The target is a DUF2846 domain-containing protein from Neisseria, and the sequence used here may be a single domain of it. Its site is a set of strands and neighbouring loops, where nonpolar side chains lie among polar and charged ones.

Target sequence: MKKYLFVCMLFPLALTACQSSSPRFVHLEQPEYNHGKLYIYRPHNYKNAKVVYEVYAGDIKIGHIHNGHHIHKDLPFGIHKVHLKNAQTSLNVPLRIDEIKCLRLTFNEQQQPVLQKMLYEQCKVDILSTKSSI

Starting design, a 73-residue minibinder: QSEEEEYRRLESMLDKIMEQVDRQNEQQNNQQEEQQEEQIEYYNRIFMILELRIYEIQERRRRRRRRRRRRRQ

Backbone model:
């Protein structure tokens, strides 16, 4: 009982730490396409807090982004149209091989969702205050 | 050295492509959505060519570093 619970706790931590520290190794394991990784995060905001947005890169579904959460996806290199299915928001995002790129979802004065490219260093800080979504 | 100069030129050209994409993103209010899609597709073709060439140069450098490390043992 005790060994099983301890092993379960170790697995999530080890996987997270290894994958986030060495992005260049991901492309070597993907023989069909060289890939980058796209993160999208949504800081906590009382505006539109109950609305969930479904996010796509072209035809590739990235996921659903809730208030105060983040999502991520490995994508082939290239320029992707990142867009929300349930809003008018879109952004053309160039993604290089082995690049980690971050977008922030916020809201303008008309309470419409806006996607903005963020510097990786700022993203690392901001994303700590968000929760991972499936 | 000519490889280093090529690498810098390719990176500069790639940066210019990404700047053009950023300008296109700022002009999403335009009525000509179909023309914008065609322009982005053109930029993507150039982006992919440049990035693959840059990647090939980086891979060649990595292979040379591995061979030098093995010989030093």

All structures and binding effects described here come from computation, not measurement.

On the target, the strands contribute G78, I79, K81, S90, L91, N92, P94, L95 and K117, and the loops add P31, N34, F77, R96, I97 and D98. The binder meets this surface with two helices. Each step mutates the working design, meaning the best so far, and is compared with it.

Step 1 makes F47->Y in the binder's second helix, where the phenylalanine lies against target G78, I79, P94, L95 and R96. The mutation is predicted to weaken binding. Tyrosine gains a hydrogen bond to the L95 backbone but loses the contact with R96, and binder Q28 loses its hydrogen bond to target S90. A hydroxyl probably costs more to accommodate in this largely nonpolar spot than its bond repays.

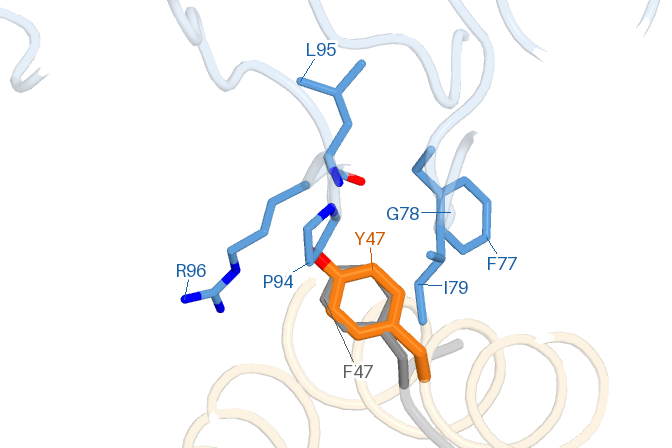
F47->Y beside target I79, P94, L95 and R96, with the old side chain in gray, the new one in orange and target residues in blue. Each close-up shows one of several predicted models, with close polar atoms joined by dashes; the discussion ignores those that don't recur across predictions.

Step 2 combines F47->N, L52->I and Y55->K. Besides the F47 contacts, this involves L52, which rests on target F77, and Y55, which rests on target I97. Predicted affinity falls sharply. No reliable bound arrangement emerges, so new contacts cannot be read. Losing the large ring at 47 is a plausible cause, but the mutations cannot be separated.

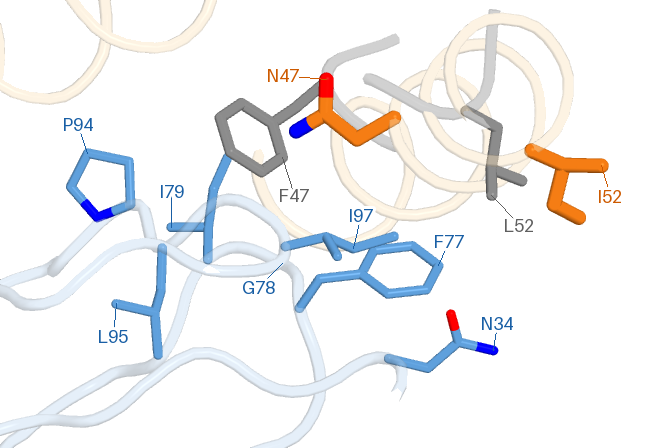
F47->N and L52->I, with target F77, I79, P94 and I97.

Step 3 brings together E11->N, F47->G and E51->F. Both glutamates form salt bridges with target R96, and E51 also lies against F77 and I97 and hydrogen-bonds to the I97 backbone. The modelled interaction gets much weaker, and the binder again cannot be placed with confidence. Removing the acids around R96 along with the entire F47 side chain likely strips this region of both charge pairing and packing.

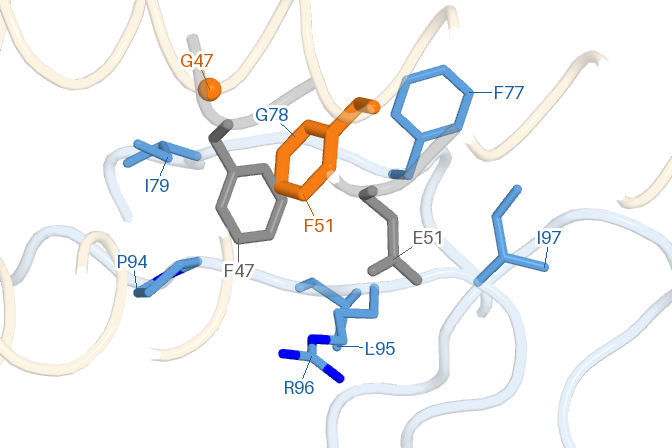
E51->F and F47->G, with target F77, P94, R96 and I97.

Step 4 is L14->Q, at a first-helix leucine that leans on target R96. The predicted effect is negative. Glutamine still touches R96, but the binder shifts, losing the E51 salt bridge to R96, the V21 contact with I79 and the Q28 bond to S90. Arginine has a hydrocarbon stem beneath its charged tip, and leucine may seat against it better than a polar amide does.

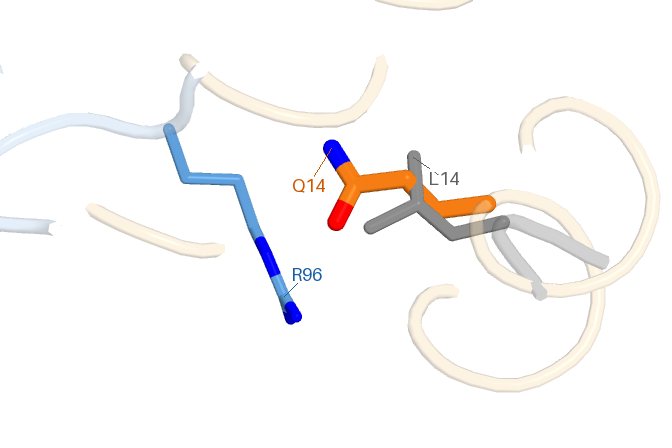
L14->Q next to target R96.

Step 5 applies E11->Q, V21->L and E37->N. Binder E11 pairs with target R96, V21 sits against I79, N92 and P94, and E37 pairs with K81. Together they are predicted to weaken binding. Q11 keeps only a hydrogen bond to R96, N37 has no lasting contact, and L21 keeps I79 and P94 but leaves N92. Binder N25 also loses its bond to the N92 side chain. Either the lost charge pairs or the bulkier residue at 21 could be responsible.

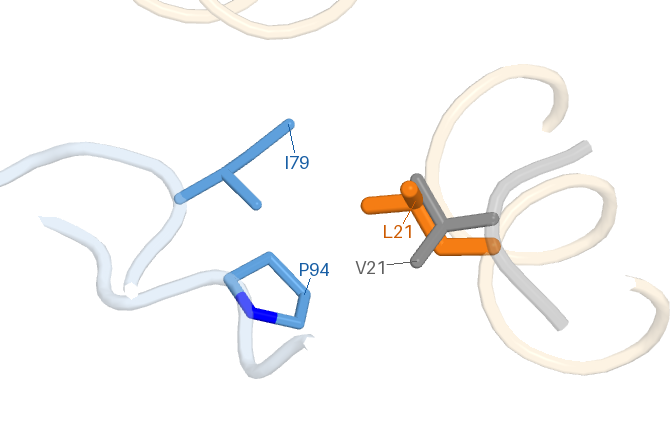
V21->L with target I79 and P94, the old binder overlaid on the new pose.

Step 6 tries M48->R, where the methionine touches target F77. Predicted affinity is essentially unchanged, and the working design stays as it is. Arginine still lies against F77 and adds a hydrogen bond to its backbone, while the Q28 bond to S90 disappears. Its long stem can probably stand in for methionine.

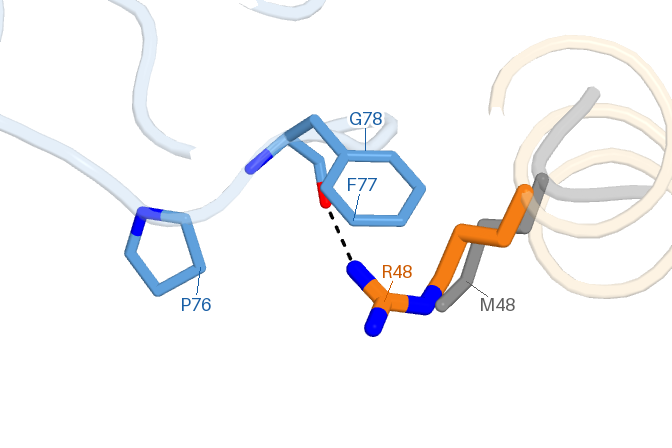
M48->R beside target P76, F77 and G78.

Step 7 groups V21->S, E51->A and Y55->D. The valine covers target I79, N92 and P94, the glutamate engages F77, R96 and I97, and the tyrosine meets I97. The predicted effect is strongly negative, and no dependable pose is found. Packing is presumably lost on both helices, along with the charge at 51, though no single mutation can be blamed.

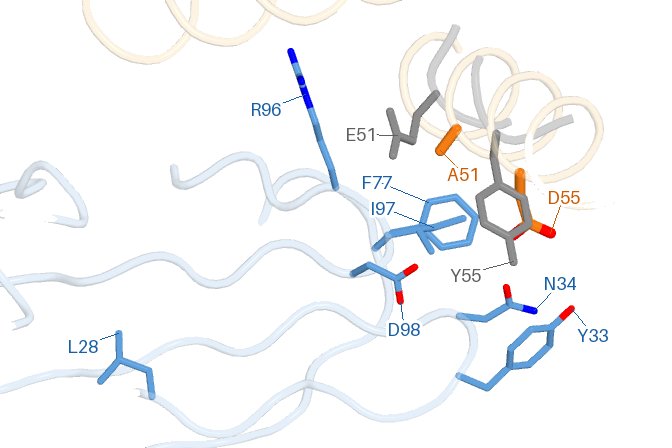
E51->A and Y55->D, with target F77, R96, I97 and D98.

Step 8 makes I40->Q, at a second-helix residue resting on target N92. The modelled interaction gets weaker. Glutamine keeps that contact, but the binder loses the N25 bond to the N92 side chain, the Q28 bond to S90 and the E37 salt bridge to K81. A polar target residue does not necessarily want a polar neighbour: the branched isoleucine may steady the surrounding bonds better than a flexible glutamine.

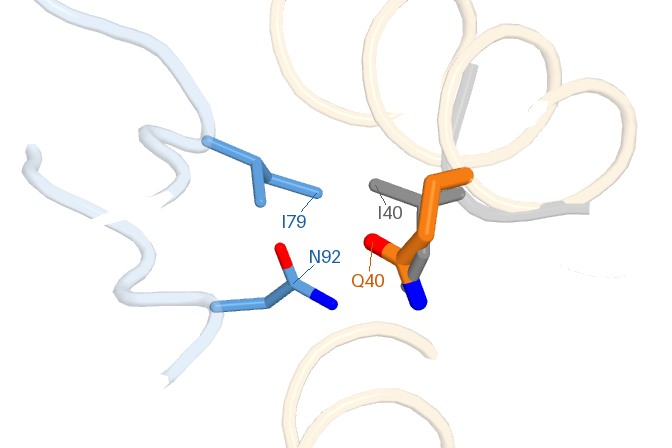
I40->Q near target I79 and N92.

Step 9 is L52->Y, replacing a leucine that touches target F77. Predicted binding stays about level, and the mutation is not kept. Tyrosine also lies against F77, apparently gaining nothing from its ring. The Q28 bond to S90 drops out, as in step 6, which suggests that this bond matters little by itself.

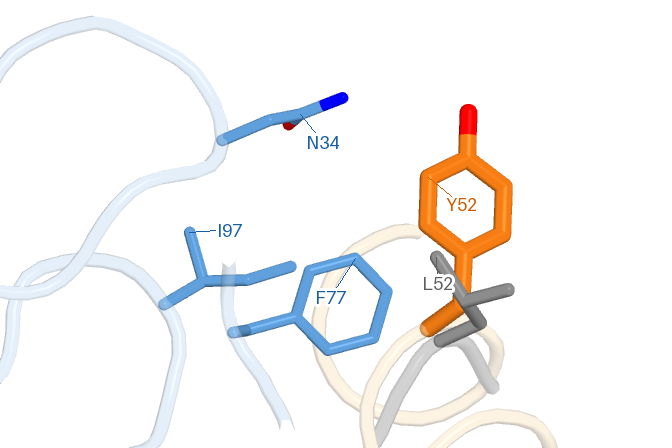
L52->Y with target N34, F77 and I97.

Step 10 tries L14->W at the leucine beside target R96. Predicted affinity drops steeply. Tryptophan still touches R96, and binder F47 even gains a contact with F77, so the contacts do not explain the loss. Taken with step 4, the result suggests that position 14 favors a nonpolar side chain of moderate size.

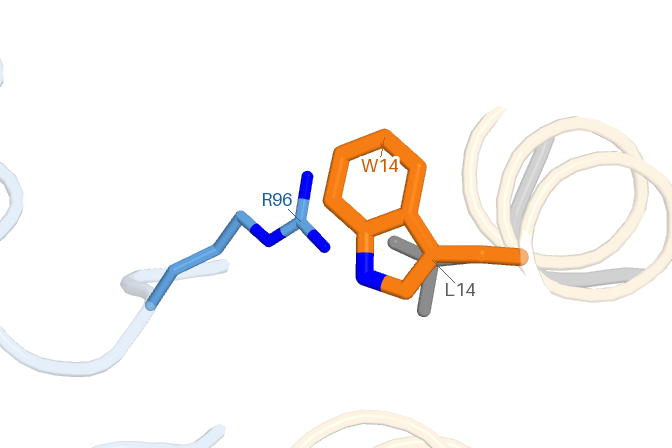
L14->W by target R96, the old binder overlaid on the new pose.

Step 11 introduces Q24->V on the first helix, where the glutamine has no lasting contact with the target. This is predicted to strengthen binding, and the variant becomes the working design. V24 only grazes target N92, while binder E33 gains a salt bridge to K81. The benefit may be indirect, with a compact nonpolar residue helping the helices settle against the strands.

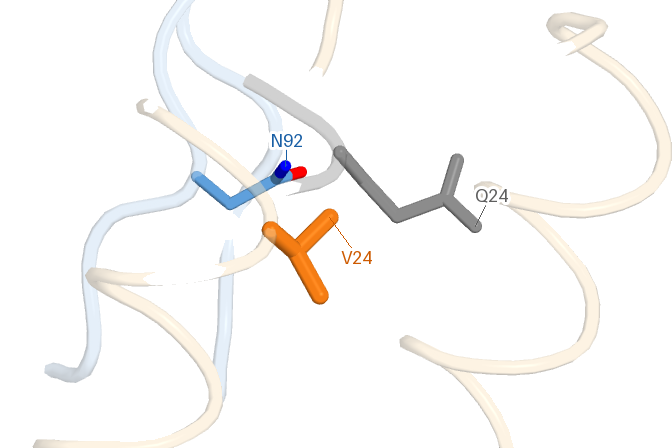
Q24->V near target N92.

Step 12 makes M18->I, where the methionine rests on target P94. The predicted effect is neutral, so methionine stays. Isoleucine makes the same contact, and either nonpolar shape seems adequate against the proline ring.

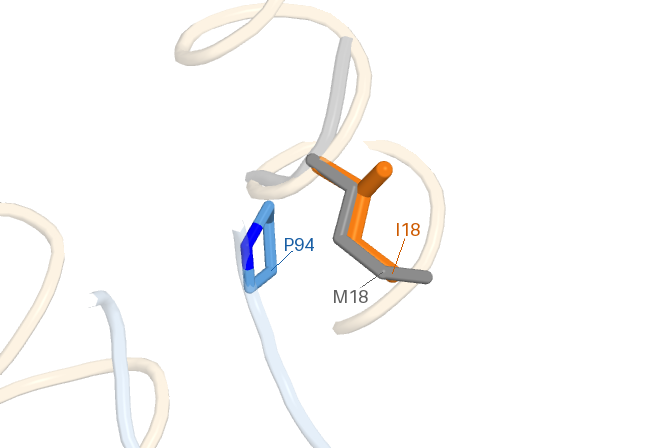
M18->I beside target P94.

Step 13 combines E33->N, Y43->V and M48->V. Binder E33 pairs with target K81, Y43 brushes I79, and M48 touches F77. The modelled interaction is about as strong as before, and the set is not adopted. The valines keep their predecessors' contacts, but N33 gives up the salt bridge and binder V21 loses I79. The E33 bridge therefore looks dispensable here, perhaps because E37 still pairs with K81.

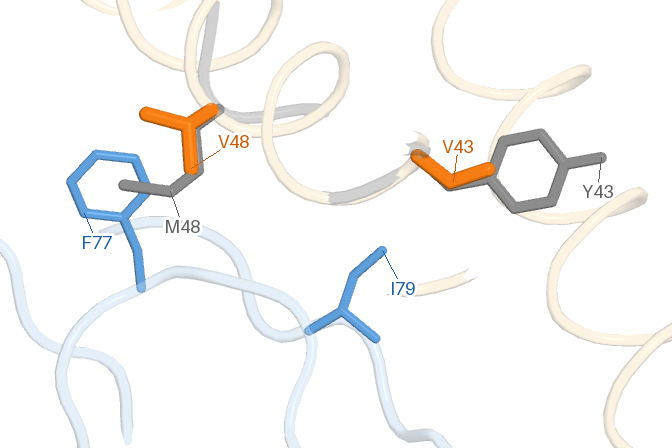
M48->V and Y43->V with target F77 and I79, the old binder overlaid on the new pose.

Step 14 applies E37->R, N44->Q and F47->A. Binder E37 pairs with target K81, N44 lies on I79 and bonds to its backbone, and F47 spans G78, I79 and P94 through R96. Binding is predicted to weaken greatly. R37 finds no steady partner, Q44 keeps the backbone bond but packs against G78, and A47 reaches only F77. The binder shifts, gaining a salt bridge from D15 to R96 and a contact from I40 to I79. Meanwhile, E51, L52 and Y55 lose their packing on R96, F77 and I97, respectively. The missing ring is a likely contributor, although a positive charge near K81 could also hurt.

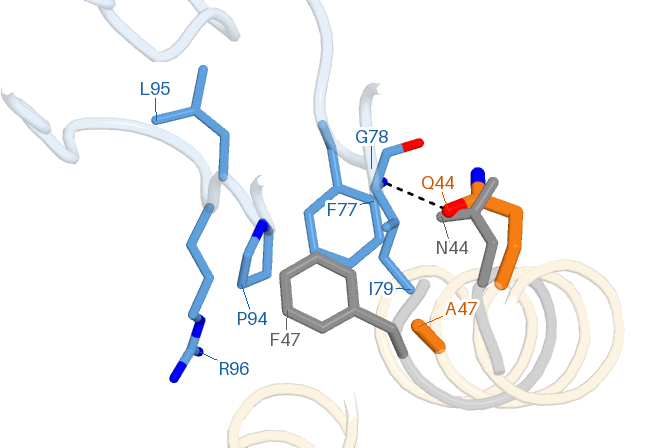
F47->A and N44->Q, with target F77, G78, I79, P94 and R96.

Step 15 tests M48->V alone, at the methionine against target F77. Predicted affinity holds steady, and the working design is unchanged. Valine keeps the contact. Since arginine is also tolerated, this position seems to demand little in length or charge.

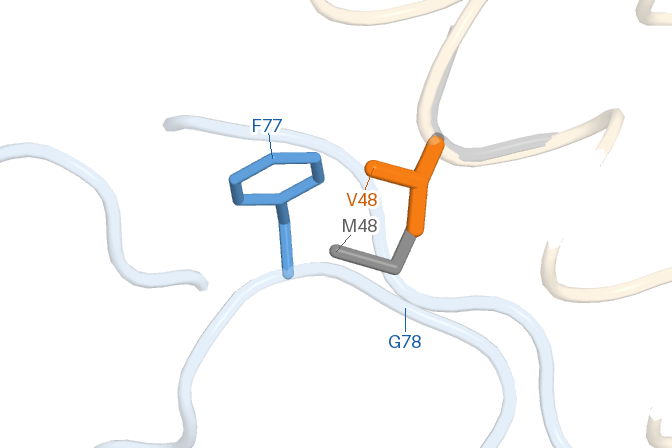
M48->V beside target F77 and G78.

Step 16 groups L52->R, I54->L and Y55->S, whose original residues touch target F77, skim R96 and rest on I97, respectively. There is no clear change in predicted binding, and none is carried forward. R52 stays on F77, L54 skims R96, and S55 only just reaches I97. This stretch appears forgiving, which points suspicion in steps 2 and 7 toward positions 47, 21 and 51, although the substitutions at 52 and 55 differ there.

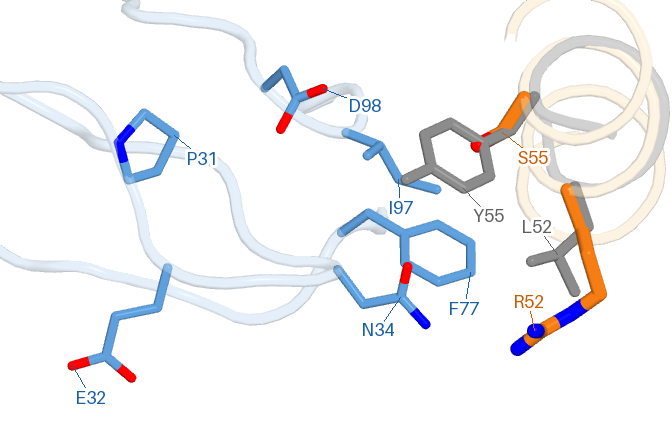
Y55->S and L52->R, with target P31, F77, I97 and D98.

Step 17 makes I17->V, Q35->E and Q36->V, at binder positions with no steady target contact. Predicted affinity rises, and all three enter the working design. V36 lightly touches target N92, while V17 and E35 make no lasting contact. Binder Q28 now bonds to the S90 backbone and I40 gains I79, though E37 loses its bridge to K81. A small valine near N92 echoes step 11 and may improve the seating, but the credit belongs to the group.

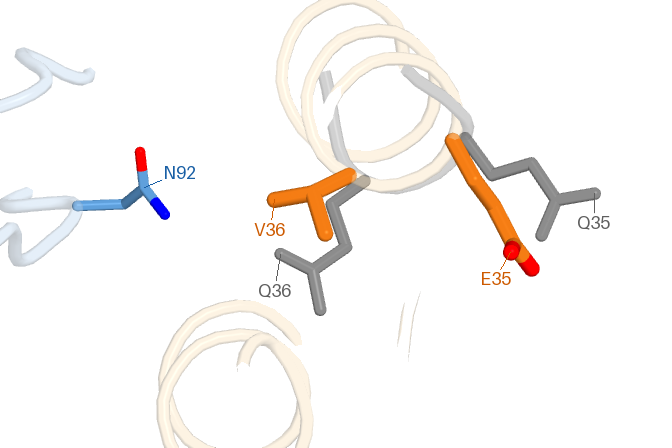
Q36->V and Q35->E with target N92, the old binder overlaid on the new pose.

The best design overall is this one, carrying I17->V, Q24->V, Q35->E and Q36->V. It has a confidently modelled interface and is predicted to bind much more strongly than the start.

Final sequence: QSEEEEYRRLESMLDKVMEQVDRVNEQQNNQQEEEVEEQIEYYNRIFMILELRIYEIQERRRRRRRRRRRRRQ

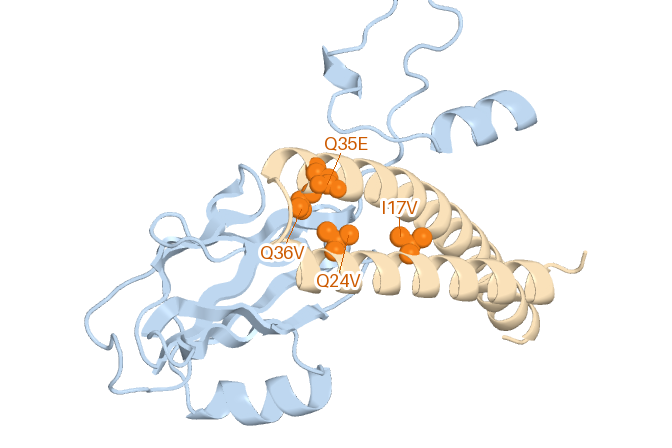
The final complex, with the target in pale blue, the binder in pale orange and the side chains that differ from the start as orange spheres.

For this target, the predictions favor phenylalanine at binder position 47, against target G78, I79 and P94 through R96. They also favor leucine at 14 beside R96 and isoleucine at 40 against I79 and N92. Valine at 21 and the glutamates at 11 and 51, which pair with R96, look worth keeping, though they are only changed in groups. The final interface also retains hydrogen bonds from N25 to target N92 and from N44 to the I79 backbone, plus a salt bridge from D22 to K117. None of these is tested in isolation.

The predicted gains come from the margins, with valine at 24 and possibly at 36, both near target N92. Position 18 accepts either nonpolar residue tried, 48 and 52 tolerate varied side chains against F77, and the acid pairing with K81 can apparently come from 33 or 37. The predictions argue against adding a hydroxyl at 47 or removing its ring, against glutamine at 14 or 40, and against a side chain as bulky as tryptophan at 14.